# Side-chain changes in a minibinder against myelin regulatory factor

The target is the peptidase S74 domain of mouse myelin regulatory factor.

Target sequence: SDLRAKEHVQEVDTTEQLKRISRMRLVHYRYKPEFAASAGIEATAPETGVIAQEVKEILPEAVKDTGDVVFANGKTIENFLVVNKERIFMENVGAVKELCKLTDNLETRI

Starting binder sequence: GPPRRLSRAQIRRIYEEAFARAVEILPGMAEAAPRFAYEAVMERPSSPYARDLKRSVERIVAYAERNGMSDAQIEQGMVFNAIRMYNKYF

Here is the predicted structure of the unmutated complex.
């Protein structure tokens, strides 16, 4: 967005961004049938992504606690976590920038 | 619970409340409000994204009707669906 809507602009620490991204685990999974049904997810659809609880330990600002989720059968998931992928995307951008710096440094040392 | 039937007006109301709740959770979604407008998704879907979102909403409604789910339970499913669709497409 426009700079005129922003204040306290500060550059990111790309070294730390690369470290955080390196710790994130990518997994294959499927949603459990009862959750998929309640959320309109096609049954057995394969997914690739991250685990919100794991991301919370690495980058807590990318994770929001949305409270309890109650299913039709009365089952509850307490403290249901949601991942903000936009925040993770910006982390990736920083990590790539850091990799570029590191590659440049390697070229000058050989 | 016992089966129930939802009117078009009820579905629209819950859908719009769910998007508002999704924006409270992830404020960045506010910029996508035109892409989630009920008319753009449910009445005149014109993109693969809009058709995908419409189908997922229809699944939520059908499941809720079969299981007699409360408006709050339907909204919570639609909130997650909106967030997932946002993360998937935007």
């Amino acid at each position: 967005s426009d700079l005129r809507a922003k204040e306290h602009v500060q550059e990111v620490d790309t070294t730390e961004q690369l470290k955080r991204i390196s710790r994130m685990r990518l997994v294959h999974y499927r949603y459990k049938p009862e959750f998929a049904a309640s959320a309109g997810i096609e049954a057995t659809a394969p997914e690739t992504g991250v685990i919100a609880q794991e991301v919370k330990e690495i980058l807590p600002e990318a994770v929001k606690d949305t409270g309890d989720v109650v299913f039709a059968n009365g089952k509850t998931i307490e403290n249901f976590l949601v991942v903000n992928k936009e925040r993770i995307f910006m982390e990736n951008v920083g990590a790539v920038k850091e990799l570029c710096k590191l590659t440049d440094n390697l070229e000058t040392r050989i | 619970g016992p089966p129930r039937r939802l009117s078009r007006a009820q579905i629209r109301r819950i859908y719009e409340e769910a998007f508002a709740r999704a924006v409270e959770i992830l404020p960045g979604m506010a910029e996508a409000a035109p892409r989630f407008a009920y008319e753009a998704v449910m009445e005149r879907p014109s993109s693969p994204y809009a058709r995908d979102l419409k189908r997922s909403v229809e699944r939520i409604v059908a499941y809720a009707e079969r299981n007699g789910m409360s408006d709050a339970q339907i909204e919570q499913g639609m909130v997650f669906n909106a967030i997932r669709m946002y993360n998937k497409y935007f």

Every structure and binding effect described here is computed, not measured.

## R21->I, I60->H and R84->Y

We begin with R21->I, I60->H and R84->Y, and predicted affinity stays about the same. Binder I60 packs against target A39 and G40, whereas histidine hydrogen-bonds to the backbone of target S38. At binder position 84, tyrosine trades a salt bridge with target E47 for a hydrogen bond and reaches target Y31. Binder position 21 loses only a faint contact. These exchanges may cancel, and the starting design remains the running best.

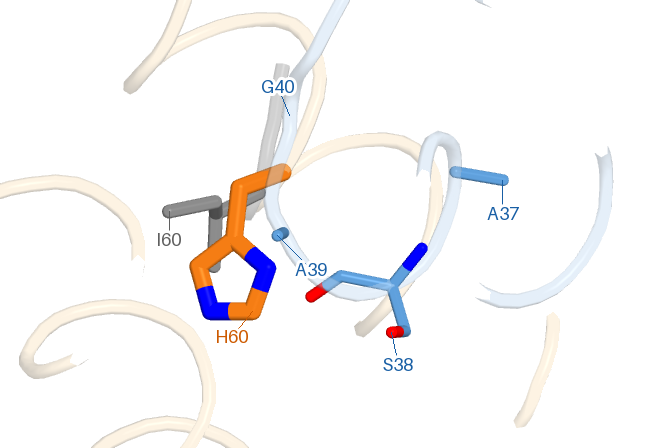
I60->H beside target S38, A39 and G40, with the old side chain gray, the new one orange and target residues blue. Here and below, any dashes link polar atoms that lie close in one sampled model; only those that persist from model to model count as bonds in the text.

## L26->F

The mutant L26->F is a better predicted binder. From this binder loop, leucine rests against target N84 alone, while phenylalanine also reaches K64, V82 and V83 on the target's strands. The broad ring probably covers the valines and the hydrocarbon stem of the lysine more fully. We carry F26 forward.

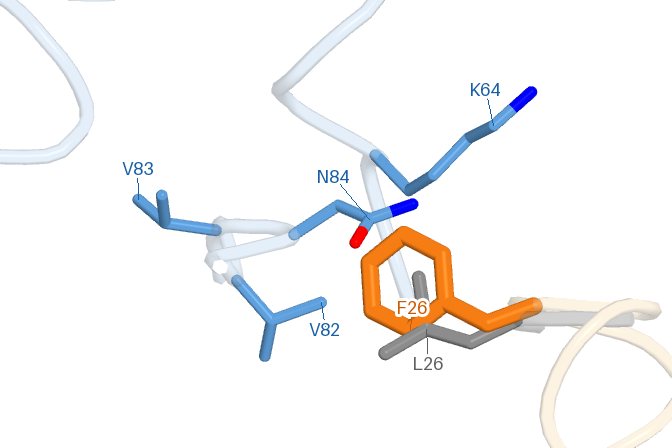
L26->F with target K64, V82, V83 and N84.

## Y63->F and N87->D

With Y63->F and N87->D, predicted affinity decreases. The ring in binder helix 4 keeps target A37 and S38 and adds A72. In helix 5, however, aspartate loses the asparagine's hydrogen bonds to the backbone of target V83 and K85. Its lack of a side-chain donor is a plausible cause, though neither change is tested alone. We keep neither.

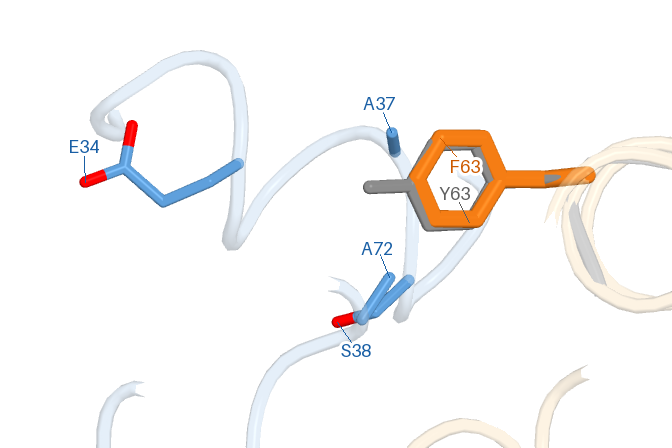
Y63->F near target A37, S38 and A72.

## F26->V, I60->V and Y63->E

Combining F26->V, I60->V and Y63->E gives a far poorer predicted binder. Binder V26 only grazes target N84 and E86, V60 retains just target A39, and E63 just target A37. Each side chain is smaller than before, so lost packing is a likely explanation. The running best stands.

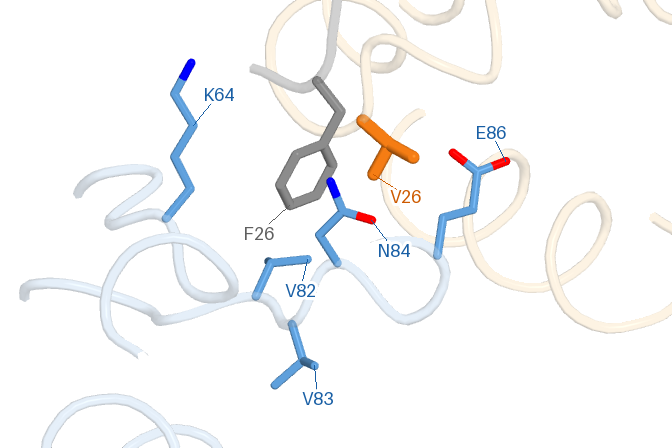
F26->V with target K64, V82, N84 and E86.

## F26->W and R55->L

Next come F26->W and R55->L, which leave predicted affinity essentially level. Tryptophan holds on to target K64, V82 and N84, and exchanges V83 for A62 and V63. Binder position 55 makes no lasting contact either way. The patch seems to accept a larger ring without rewarding it, so neither change is retained.

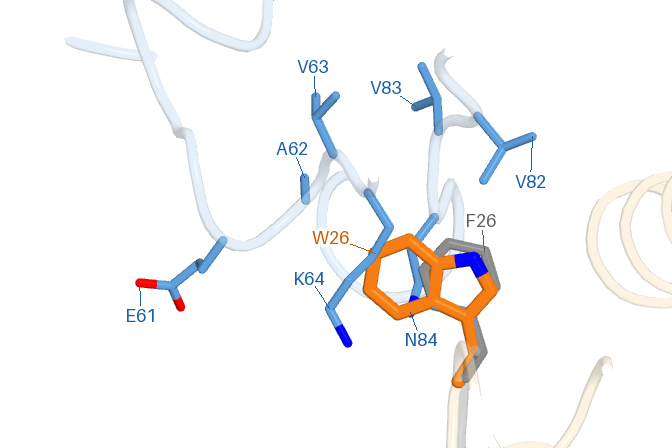
F26->W among target A62, V63, K64, V82 and N84.

## F26->R, I60->V and M69->R

Predicted affinity decreases sharply with F26->R, I60->V and M69->R. This mutant cannot be placed reliably on the target, so we know only the old contacts. Binder F26 lies against target V82 and V83, I60 against target A39 and G40, and M69 against target A72. Charged arginines may suit such nonpolar contacts badly. We discard these changes.

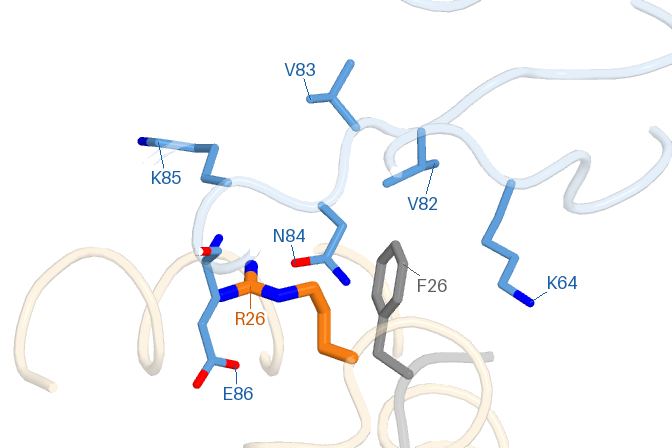
F26->R near target K64, V82, V83 and N84.

## G77->P

On its own, G77->P makes little difference to predicted affinity. Proline, like glycine at this spot in binder helix 5, merely brushes target S38 and A39. Nearby, binder S56 replaces R59 in hydrogen-bonding to the backbone of target G40. The running best is unchanged.

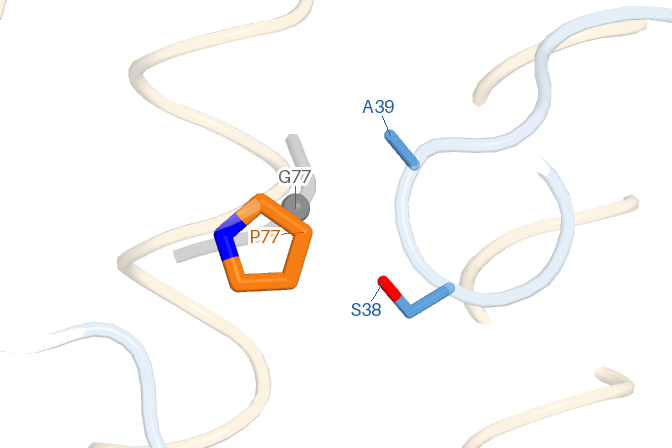
G77->P beside target S38 and A39.

## E16->R, F26->L and Y49->L

The mutant carrying E16->R, F26->L and Y49->L is a poorer predicted binder. Binder positions 16 and 49 have no stable target contact before or after, while L26 falls back to touching target N84 alone. Since the reverse change helps by itself, losing the ring probably explains the decline. We set this mutant aside.

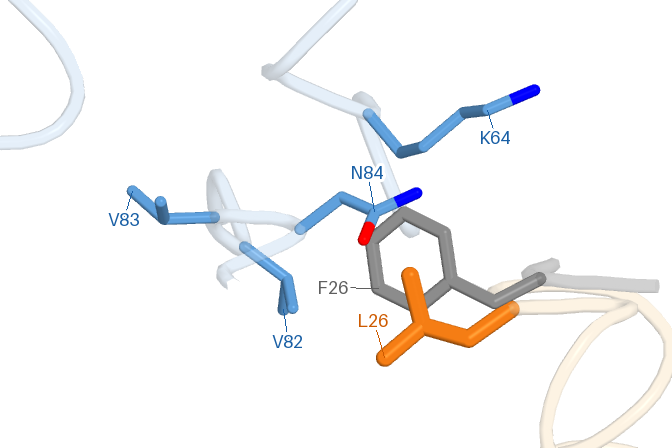
F26->L with target K64, V82, V83 and N84.

## I25->Y

After I25->Y, predicted affinity is much as before. Both side chains reach from binder helix 1 to target K64 and T66, so the extra bulk finds no new partner. We stay with isoleucine.

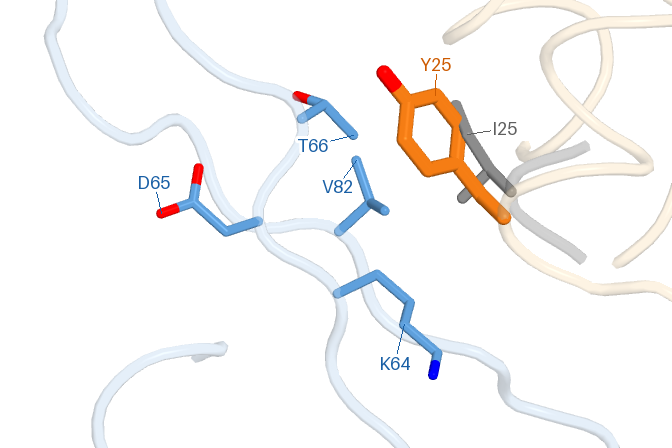
I25->Y beside target K64, D65 and T66.

## M29->L, Y49->L and G77->P

Together, M29->L, Y49->L and G77->P increase predicted affinity. Binder positions 29 and 49 remain without regular target contacts, but proline now settles against target A39. Binder Q76 gains a hydrogen bond to target T66 and packing with V69, while losing its bond to the D68 backbone. Binder S56 again takes over the bond to target G40. Proline alone brings no clear gain, so we credit the combination, which becomes the running best.

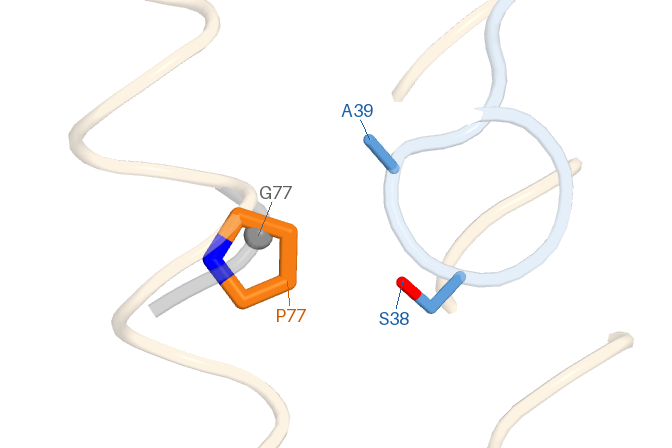
G77->P with target S38 and A39.

## A37->S and R44->S

Making A37->S and R44->S in the binder yields a better predicted binder. Neither loop position engages the target steadily, before or after. Serine generally suits exposed loops, but the contacts do not explain this gain. Both changes go forward.

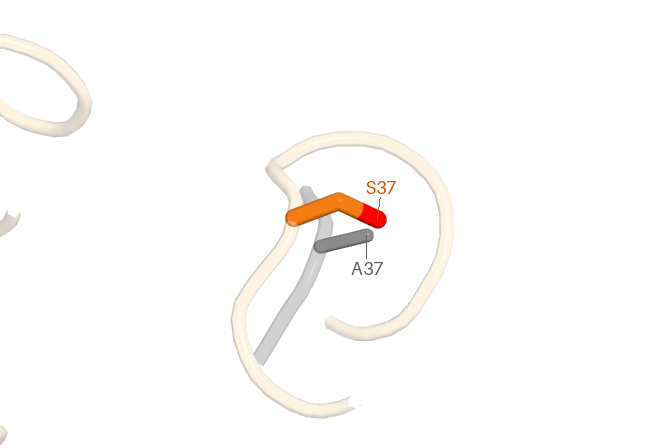
Binder A37->S, with no target residue close enough to draw.

## V79->I

With V79->I, predicted affinity increases slightly. This position in binder helix 5 has no persistent target contact with either residue, and binder R21 loses a hydrogen bond to the backbone of target T66. The small gain is unexplained, and I79 joins the running best.

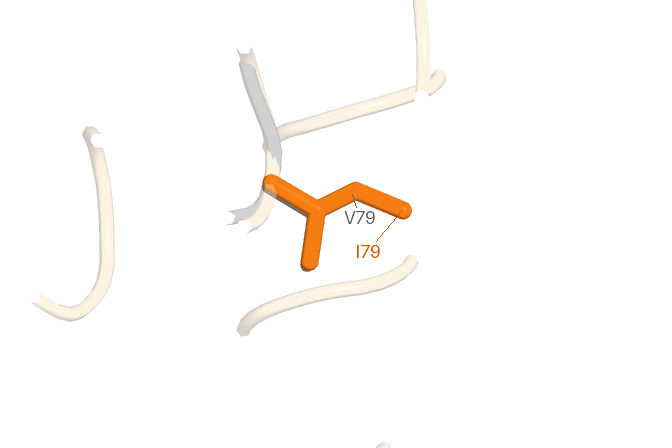
V79->I, with no target residue near enough to show.

## I60->M

The change I60->M leaves predicted affinity about where it is. Methionine meets target A39 just as isoleucine does, suggesting that a longer, more flexible chain has little more to cover here. We retain I60.

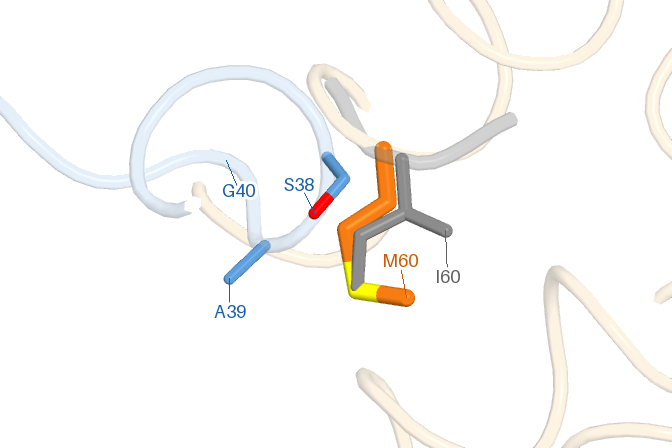
I60->M near target S38, A39 and G40.

## R21->I, S56->A and Y63->R

R21->I, S56->A and Y63->R produce a much poorer predicted binder, with no dependable bound arrangement. In the running best, R21 only skims target D65, S56 bonds to the backbone of target G40, and Y63 covers target A37 and S38. Alanine lacks the hydroxyl and arginine the aromatic ring, so either loss could matter. None is carried forward.

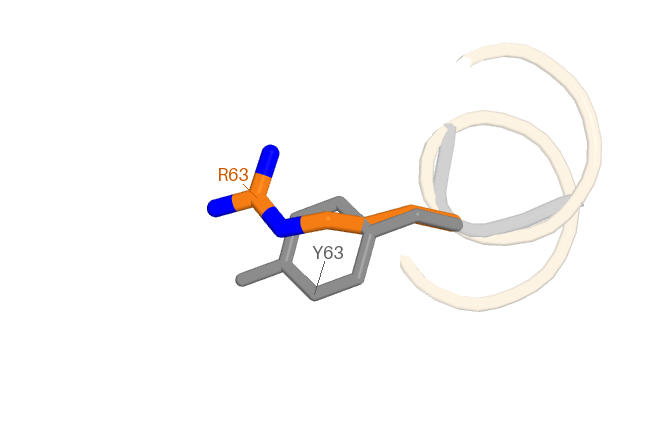
Y63->R, with the old binder laid onto the new pose and no target residue close enough to draw.

## Y63->H, I83->S and N87->Y

For Y63->H, I83->S and N87->Y, the decrease in predicted affinity is large. The mutant's placement is too uncertain to read new contacts. Histidine shrinks the ring that meets target A37 and S38, serine removes the nonpolar bulk against target V82, and tyrosine replaces the amide bonded to the backbone of target V83 and K85. Any of these may contribute, and we keep none.

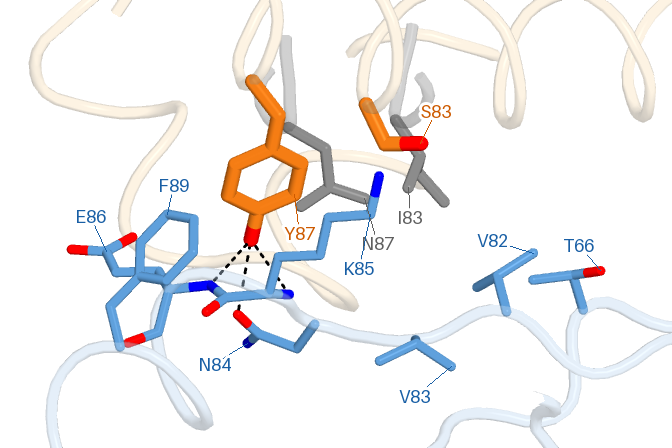
N87->Y and I83->S near target V82, V83, K85 and E86.

## Q73->N

Predicted affinity holds roughly steady with Q73->N. The shorter amide still touches target V70 but loses the hydrogen bonds to the V70 and F71 backbone. Compensation may come from binder R59, which forms a salt bridge with target E42, and Y63, which bonds to the backbone of target A72. We keep glutamine.

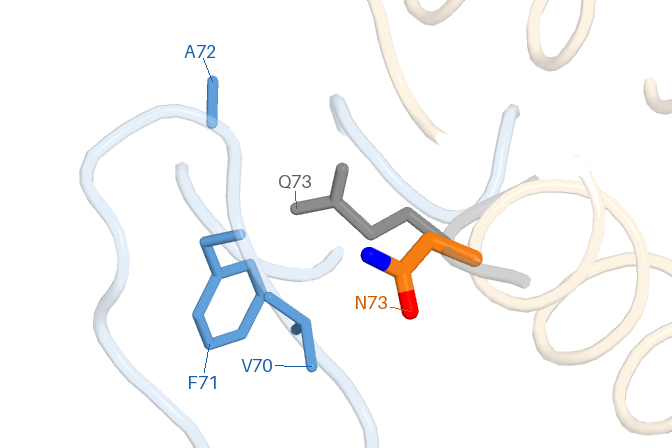
Q73->N beside target V70, F71 and A72.

## L26->F, M29->L, A37->S, R44->S, Y49->L, G77->P and V79->I

These changes make up the overall best design, a far better predicted binder than the start, with a confidently modelled interface.

Final binder sequence: GPPRRLSRAQIRRIYEEAFARAVEIFPGLAEAAPRFSYEAVMESPSSPLARDLKRSVERIVAYAERNGMSDAQIEQPMIFNAIRMYNKYF

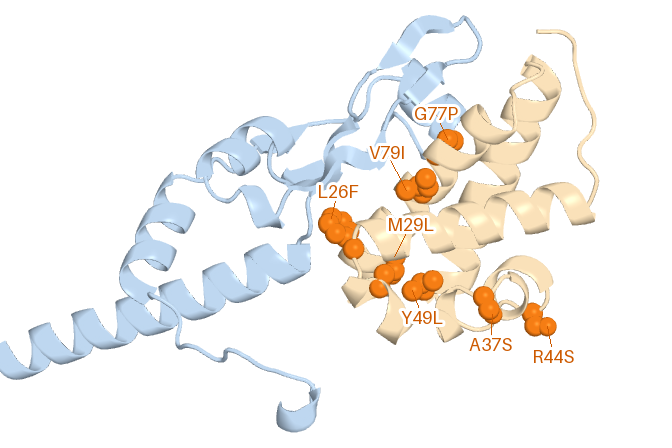
The whole final complex, with the target pale blue, the binder pale orange and side chains that differ from the start as orange spheres.

So what does this target want? Most clearly, the predictions favor an aromatic ring at binder position 26, against target K64, V82, V83 and N84. Phenylalanine is enough, and tryptophan appears tolerated. Next door, binder position 25 accepts isoleucine or tyrosine.

Along binder helix 4, the favored design offers the S56 hydroxyl to the backbone of target G40, a nonpolar residue at 60 to target A39, and a ring at 63 to target A37 and S38. Helix 5 supplies packing through P77, I83 and F80, the last of which is never varied and meets target Y31, F35, A39 and F80. Binder Q73, Q76, N81 and N87 hydrogen-bond to the target backbone, although the bonds from Q73 seem replaceable. The predictions also favor the serine pair at binder positions 37 and 44, for reasons the interface does not reveal.

As for what to avoid, the predictions disfavor mutants with smaller aliphatic residues or arginine at binder position 26, charged residues or histidine at 63, alanine at 56, arginine at 69, serine at 83, or no amide at 87. Most of these warnings come from combined changes, so the firmest lesson is to keep the ring at 26.